The target was a phage tail protein: MAETFNNASVKLTTTSATDIYQAPTGNAADRAIVLSCLVANVDGTNNADITITVTDGSNNVLSTLASTITVPADASLEVIANKLILKQSQKVRATASAANDLEVTLSALEITV

The starting design was an antibody Fv, numbered sequentially along each chain: VH: QVQLVQSGAEVKKPGSSVKVSCKASGYTFTLYPMHWVRQAPGQGLEWMGWIFLLFDDEQYNEKFKGRVTITADKSTSTAYMELSSLRSEDTAVYYCARISRWDSYWGQGTTVTVSS VL: DIQMTQSPSSLSASVGDRVTITCKASQNIDDYLAWYQQKPGKAPKSLISSATTLQSGVPSRFSGSGSGTDFTLTISSLQPEDFATYFCQQDYGKTVTFGQGTKVEIK

Here is the predicted structure of the unmutated complex.
Amino acid sequence: MAETFNNASVKLTTTSATDIYQAPTGNAADRAIVLSCLVANVDGTNNADITITVTDGSNNVLSTLASTITVPADASLEVIANKLILKQSQKVRATASAANDLEVTLSALEITV
Amino acid sequence: QVQLVQSGAEVKKPGSSVKVSCKASGYTFTLYPMHWVRQAPGQGLEWMGWIFLLFDDEQYNEKFKGRVTITADKSTSTAYMELSSLRSEDTAVYYCARISRWDSYWGQGTTVTVSS
Amino acid sequence: DIQMTQSPSSLSASVGDRVTITCKASQNIDDYLAWYQQKPGKAPKSLISSATTLQSGVPSRFSGSGSGTDFTLTISSLQPEDFATYFCQQDYGKTVTFGQGTKVEIK
Repeated sequence: MAETFNNASVKLTTTSATDIYQAPTGNAADRAIVLSCLVANVDGTNNADITITVTDGSNNVLSTLASTITVPADASLEVIANKLILKQSQKVRATASAANDLEVTLSALEITV
Repeated sequence: QVQLVQSGAEVKKPGSSVKVSCKASGYTFTLYPMHWVRQAPGQGLEWMGWIFLLFDDEQYNEKFKGRVTITADKSTSTAYMELSSLRSEDTAVYYCARISRWDSYWGQGTTVTVSS
Repeated sequence: DIQMTQSPSSLSASVGDRVTITCKASQNIDDYLAWYQQKPGKAPKSLISSATTLQSGVPSRFSGSGSGTDFTLTISSLQPEDFATYFCQQDYGKTVTFGQGTKVEIK
């Protein structure tokens, strides 16, 4: 078994769904434990909404963690209340209501066997 | 040193069940999947499934789904494979194995004979 | 499921011969391939992991190559103790699958 800490830092420059992080794509027993998923609104004046989904490796939505949740100007939102387990190849994806307002930082522990 | 020690040979009648045990030592039992693989006389290796206690997860070969149950006891570091509704074609050597992309460790095998 | 196809199914060779066994995956498995040797009445013995990594205690005459879909096990100079059946195995996909085996017989 191997353990690897990883992170992803993404500025949402469009309003399209964007890949933030993908769990290891190796064998079916591989996992990622998402430790945090912070969404920051770096626009000093405008609110923006965030949608966070868990998908499979082909971007099919498996569940929604946040659906059009407002992140106030200069504020941040932690989307993961407790640890989130991703199975092999599953993704966290984000969609912003406005370009260039929101940044996402995700940290994970990857377990490969 | 990783060791996998299996229970002894079994002779069973058709329609009954068999439960094979595999005691692991030399590593942290919960941190690796335990696989079960069988080999009929003169045949190749056939994967049956795995159990992964760290995530409380299991995966089965569809061929055996409904007849096979893989369990484990973390307090004794022992995995179990139970195969129900036995048929003569289930006659095989059954192995437990810790399989990873870096290494593998195999039990000595348990011969299960299904005959009338 | 990912199918693993070995070639040949059997072969006869003399001591000292170079032996090559191939394994083809039905789809990309990166380097998630292992080679095993099995003698009658014994559990499989790991020879190669991750397509190319020689396992501890395995003689250097054994080597593995390939990635993706096409893999090769080579025995550079066959010895009498190498009479056995050889299997490839993948664990990239949702299931584990094995090749059908290659029986190596001493001529």

All structures and effects on binding described here were inferred by computation, not observed in experiments.

## Round 1: heavy 52

Heavy F52->Y was predicted to strengthen binding and became the running best. In CDR-H2, the phenylalanine had rested against target A29 and V113, whereas the tyrosine kept only A29. Elsewhere, light G93 gained a backbone hydrogen bond with target G26. The new hydroxyl had no evident partner, so the benefit may have come from a small shift in how the antibody sat.

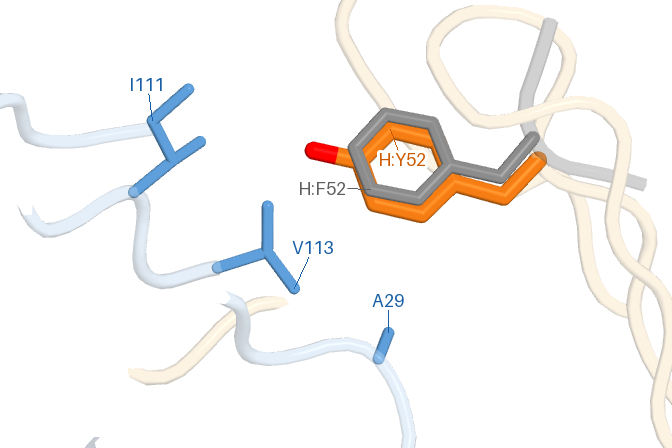
Heavy F52->Y near target A29, I111 and V113, with the old side chain gray, the new one orange and target residues blue. These views use one predicted model apiece and draw its polar contacts as dashes; the description keeps to bonds found in a majority of the models.

## Round 2: heavy 50, 52 and 55

With heavy W50->Q/Y52->L/F55->W, computed binding went down, and the edits were dropped. Heavy W50 had covered target A28 and A29, but glutamine only grazed A28. Heavy L52 still met A29, while W55 kept target R31 and I111 and added a hydrogen bond to the A29 backbone. Light D91 also settled against target N27. These gains may not have repaid the loss of a broad ring over the two alanines.

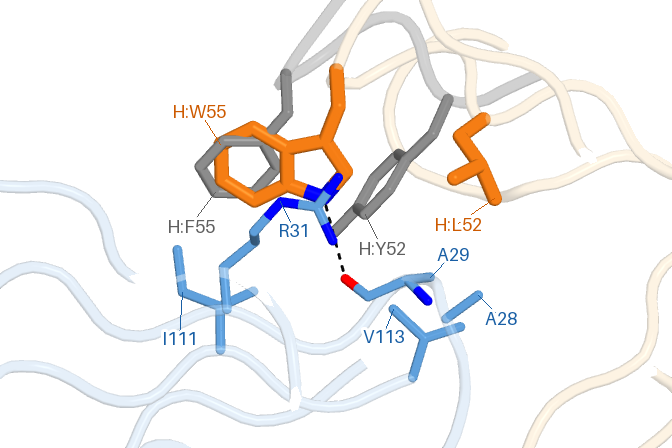
Heavy F55->W and Y52->L beside target A28, A29, R31, I111 and V113.

## Round 3: heavy 31, 32 and 52

Heavy L31->T/Y32->R/Y52->L was predicted to weaken binding greatly and was discarded. The variant could not be placed reliably on the target. In the running best, heavy L31 and Y32 of CDR-H1 had both lain against target M1, with Y32 also hydrogen bonding to its backbone. Since heavy L52 had still allowed a defined complex in round 2, suspicion fell on the polar replacements beside the nonpolar methionine.

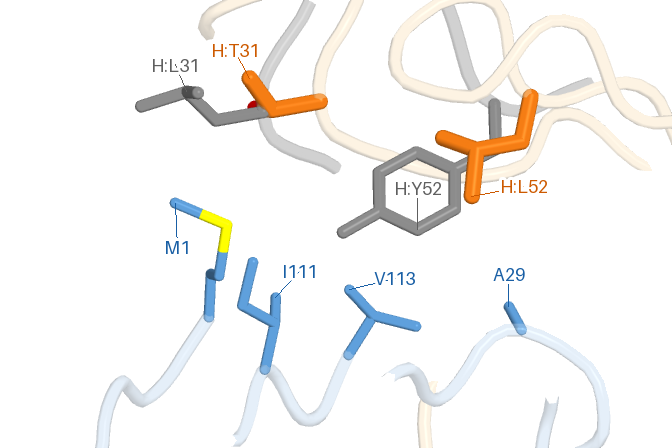
Heavy Y52->L and L31->T with target M1, A29, I111 and V113.

## Round 4: heavy 31 and 57

Computed binding fell steeply with heavy L31->F/D57->W, and the running best stood. No dependable binding geometry emerged. Phenylalanine preserved the nonpolar character of the residue facing target M1, but tryptophan could not replace the salt bridge from heavy D57 to target R31. The lost charge was the likelier cause, though the edits were not separated.

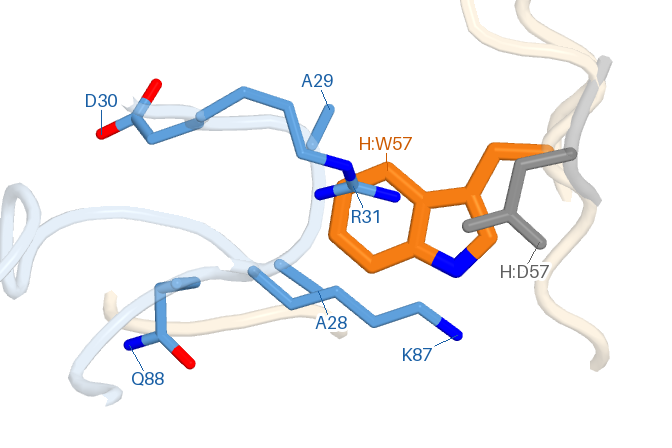
Heavy D57->W, laid onto the earlier design's pose, near target A28, A29, D30, R31, K87 and Q88.

## Round 5: heavy 32 and 101

Heavy Y32->F/R101->L sent computed binding far down and was not kept. The placement of the antibody was again uncertain. Phenylalanine lacked the hydroxyl that let heavy Y32 hydrogen bond to the backbone of target M1. Heavy R101 in CDR-H3 had only brushed target V113, but its charge could still have mattered, so either edit might have been responsible.

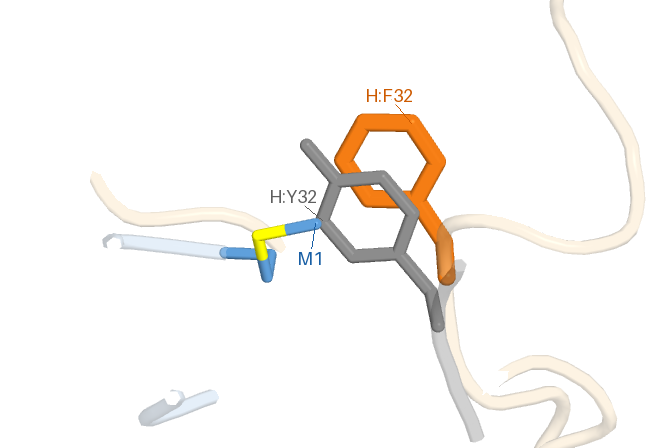
Heavy Y32->F, superimposed on the earlier design's pose, beside target M1.

## Round 6: heavy 57 and light 32

A large weakening of binding was predicted for heavy D57->N/light Y32->D, which was set aside. This variant also lacked a trustworthy pose. Asparagine resembled aspartate in shape but had no charge to pair with target R31. In CDR-L1, light Y32 had lain on target G26. Glycine exposes flat backbone that suits an aromatic ring, and a short carboxylate was probably a poor substitute.

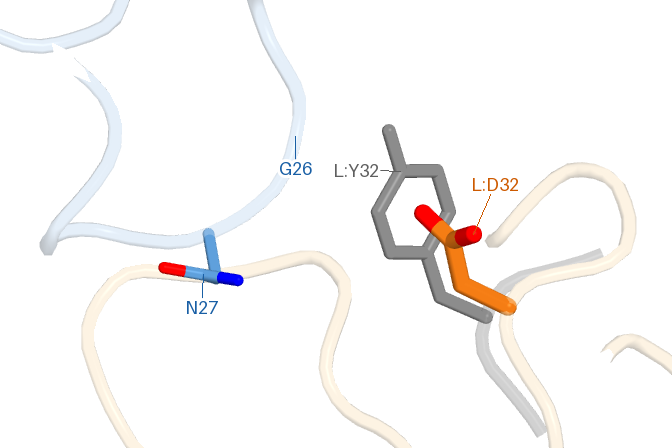
Light Y32->D, laid onto the earlier design's pose, near target G26 and N27.

## Round 7: heavy 57 and 102, light 31

Heavy D57->E/W102->Y/light D31->N lowered computed binding, leaving the running best unchanged. Glutamate preserved the salt bridge to target R31, and light 31 had no lasting contact in either form. The clearest loss was in CDR-H3, where heavy W102 had spanned target M1, A2, T112 and V113, joining both ends of the target chain. The smaller tyrosine held none of them steadily. Heavy R101 gained contact with V113, but light G93 lost its bond to target G26.

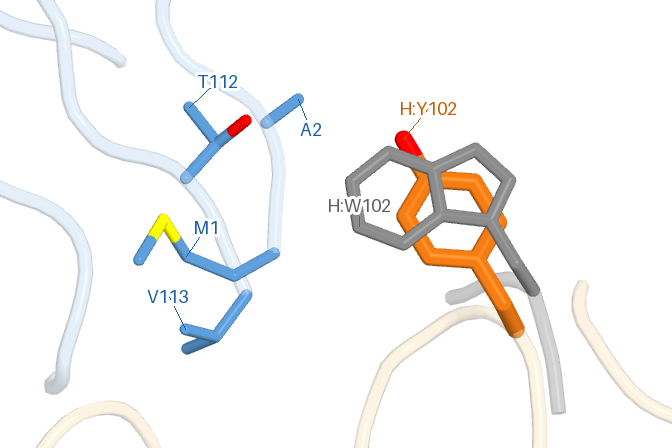
Heavy W102->Y with target M1, A2, T112 and V113.

## Round 8: heavy 31 and light 93

Computed binding went up with heavy L31->I/light G93->R, and both edits entered the running best. Isoleucine met target M1 as leucine had. In CDR-L3, arginine retained the glycine's backbone hydrogen bonds to target G26 and A28 and added a bond to the backbone of T25. This extra hold on the target loop was a plausible source of the gain, although the isoleucine may have contributed.

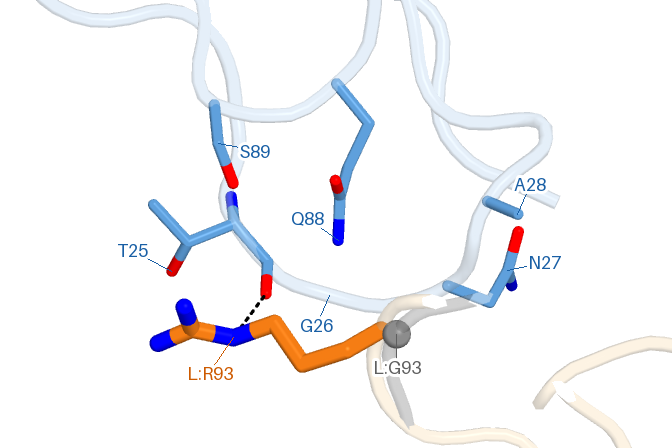
Light G93->R beside target T25, G26, N27, A28, Q88 and S89.

## Round 9: light 91, 93 and 94

Light D91->S/R93->G/K94->D was predicted to weaken binding sharply and was dropped. The hydrogen bonds from light 93 to target T25, G26 and A28 vanished, and all three new residues made only glancing contacts. Glycine had supported two of those bonds before round 8, so the reversion alone seemed insufficient to explain this. The neighbouring edits, including a charge reversal at light 94, may have unsettled CDR-L3.

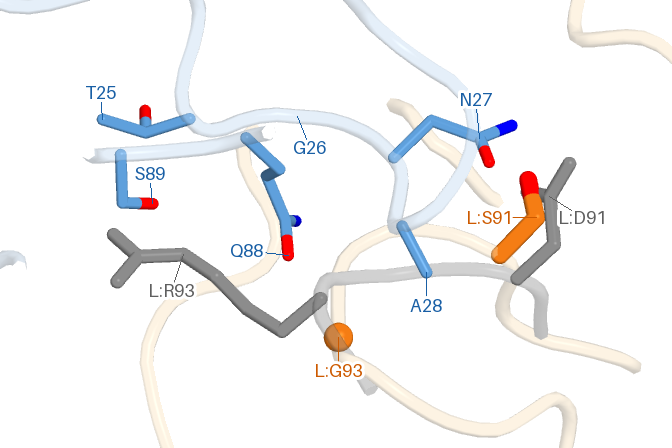
Light R93->G and D91->S near target T25, G26, N27, A28, Q88 and S89.

## Round 10: heavy 32, light 91 and 92

Heavy Y32->L/light D91->E/Y92->N produced a large drop in computed binding and was not carried forward. Leucine reached target M1 and V113 but gave up the hydrogen bond to the M1 backbone. Light E91 gained packing and a hydrogen bond with target N27, while light N92 merely skimmed the loop where tyrosine had covered target G26. Losing the two tyrosines apparently outweighed the new contacts.

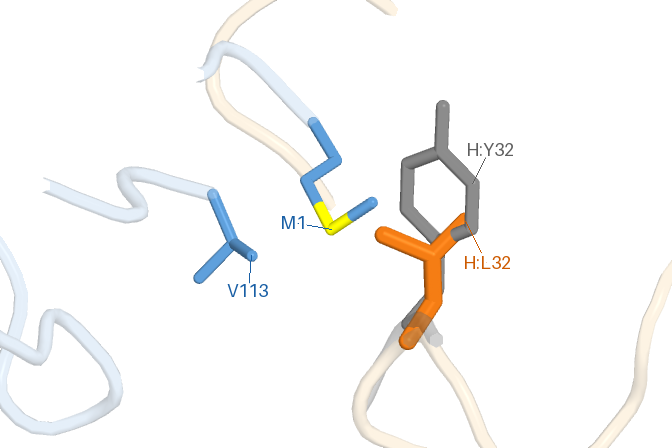
Heavy Y32->L with target M1 and V113.

## Round 11: heavy 55

The single edit heavy F55->Y was predicted to weaken binding greatly, so phenylalanine stayed. Its ring had nestled against target R31, I85 and I111, and tyrosine lost I111. Heavy S100 gained contact with target V113, but heavy Y32 lost its bond to the M1 backbone. A hydroxyl is costly to bury among isoleucines, and accommodating it may have shifted the heavy chain.

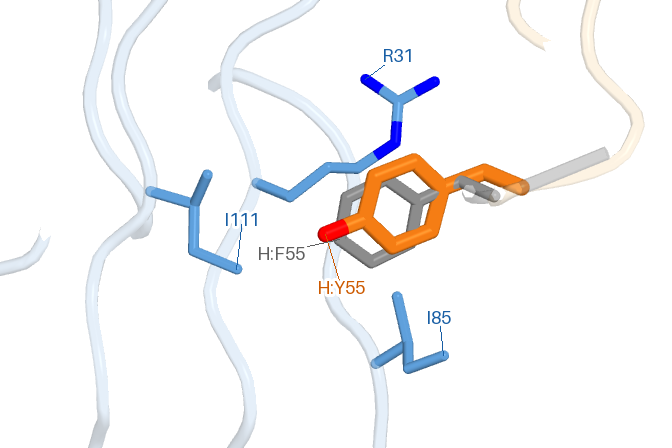
Heavy F55->Y among target R31, I85 and I111.

## Round 12: light 92

Computed binding dropped heavily with light Y92->D, which was discarded. The tyrosine had lain against target G26, whereas aspartate made only faint contact with target T25, G26, N27 and Q88. Together with the asparagine of round 10, this suggested that a short polar side chain could not replace a broad ring here.

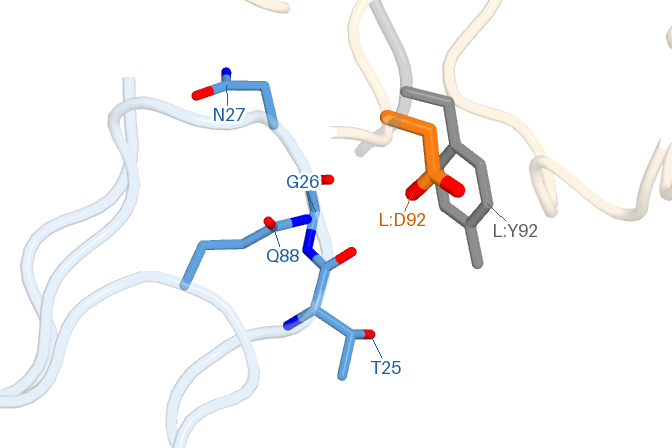
Light Y92->D near target T25, G26, N27 and Q88.

## Round 13: heavy 57

For heavy D57->V, the prediction was much weaker binding, and the running best held. The aspartate had by now formed salt bridges with both target R31 and K87, and valine left no reliable pose. This isolated edit supported the reading of rounds 4, 6 and 7, in which only the acidic replacement had preserved a defined complex.

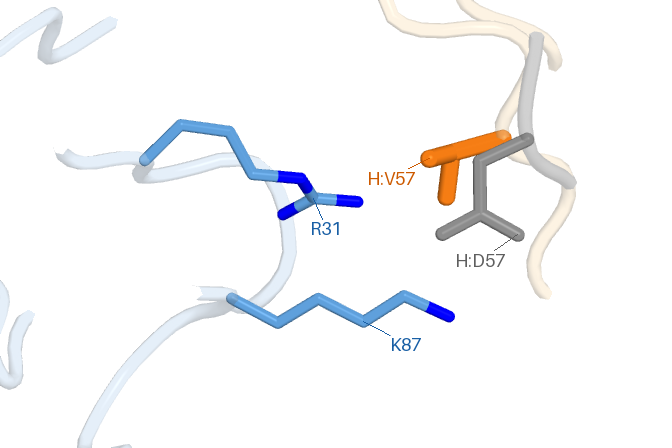
Heavy D57->V, superimposed on the earlier design's pose, beside target R31 and K87.

## Round 14: heavy 50

Heavy W50->Y made computed binding go down and was not retained. Tyrosine kept the packing on target A28 and A29 and even added a hydrogen bond to the A28 backbone, so the contacts did not explain the loss. The larger indole may simply have covered the alanines better.

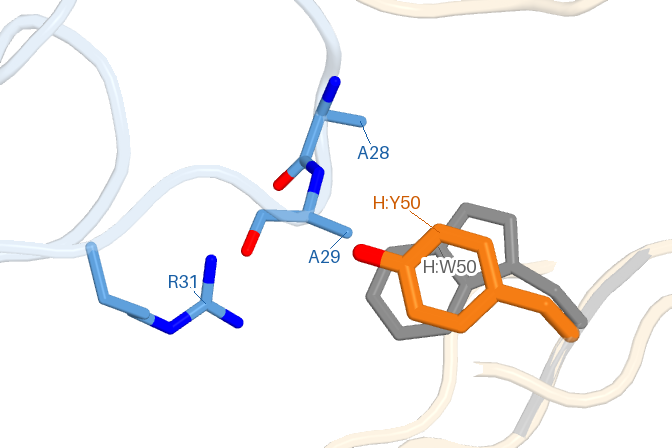
Heavy W50->Y with target A28, A29 and R31.

## Round 15: light 32

Light Y32->F was predicted to strengthen binding and joined the running best. The ring stayed on target G26, suggesting that the hydroxyl was dispensable. The new contacts came from heavy R101, which formed a salt bridge with target D30, packed against T112 and hydrogen bonded to the V113 backbone. The edit may have helped indirectly, by letting CDR-H3 settle closer.

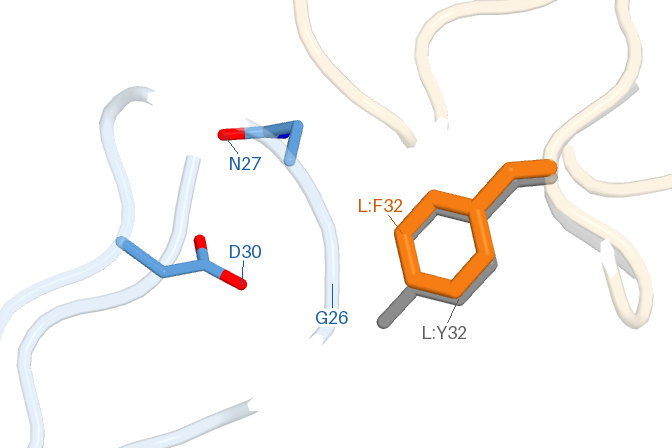
Light Y32->F near target G26, N27 and D30.

## Round 16: heavy 31 and 33

With heavy I31->E/P33->A, computed binding went down by a wide margin, and neither edit was kept. The complex could not be modelled with confidence. Glutamate put a charge where isoleucine had met target M1, and alanine removed the proline ring that had touched target V113 and probably stiffened CDR-H1. Either change could have loosened the hold on the target's chain ends.

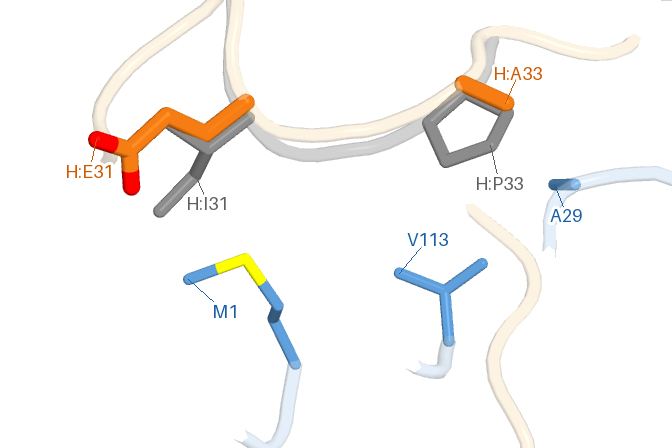
Heavy I31->E and P33->A, laid onto the earlier design's pose, with target M1, A29 and V113.

## Round 17: heavy 31 and 59, light 31

Heavy I31->Y/Q59->L/light D31->N raised computed binding, and all three edits were adopted. Tyrosine continued to pack on target M1, in keeping with the affinity of methionine for aromatic faces. Heavy L59 only brushed target A28, as glutamine had, and light N31 still had no steady partner. With the contacts essentially unchanged, no one edit could be credited.

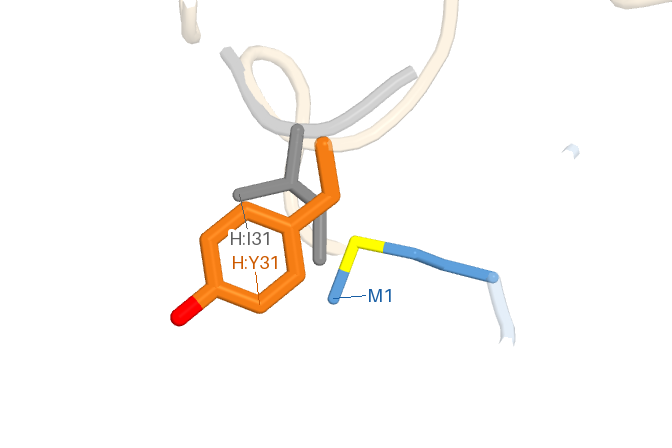
Heavy I31->Y beside target M1.

## What the predictions favored

The best design overall came from round 17: VH: QVQLVQSGAEVKKPGSSVKVSCKASGYTFTYYPMHWVRQAPGQGLEWMGWIYLLFDDELYNEKFKGRVTITADKSTSTAYMELSSLRSEDTAVYYCARISRWDSYWGQGTTVTVSS VL: DIQMTQSPSSLSASVGDRVTITCKASQNIDNFLAWYQQKPGKAPKSLISSATTLQSGVPSRFSGSGSGTDFTLTISSLQPEDFATYFCQQDYRKTVTFGQGTKVEIK

It differed from the start by heavy L31->Y/F52->Y/Q59->L and light D31->N/Y32->F/G93->R. Its modelled interface was confident, and its predicted binding was far stronger.

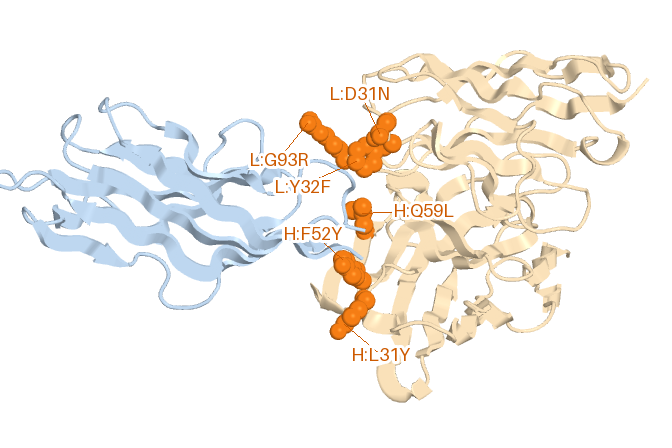
The whole final complex, with the target pale blue, the binder pale orange and side chains that differ from the start as orange spheres.

At the target's chain ends, the predictions favored a largely nonpolar cover: tryptophan at heavy 102 across M1, A2, T112 and V113, proline at heavy 33 on V113, and a sizeable hydrophobic or aromatic residue at heavy 31 on M1. Heavy 32 did best as tyrosine, bonded to the M1 backbone, though its replacements were never tried alone.

Along the target loop from T25 to A29, they favored rings and backbone hydrogen bonds. Phenylalanine at light 32 and tyrosine at light 92 covered G26, tryptophan at heavy 50 and tyrosine at heavy 52 covered the alanines, and arginine at light 93 bonded to the loop's backbone. Beside it, they favored aspartate at heavy 57 for target R31 and K87, arginine at heavy 101 for target D30, and phenylalanine at heavy 55 against target R31, I33, I85 and I111.

The predictions argued against removing the charge at heavy 57, adding a hydroxyl at heavy 55, shrinking either tryptophan, or putting short polar residues against target M1 or G26. An extra hydrogen bond did not make up for giving up one of these well-fitted rings.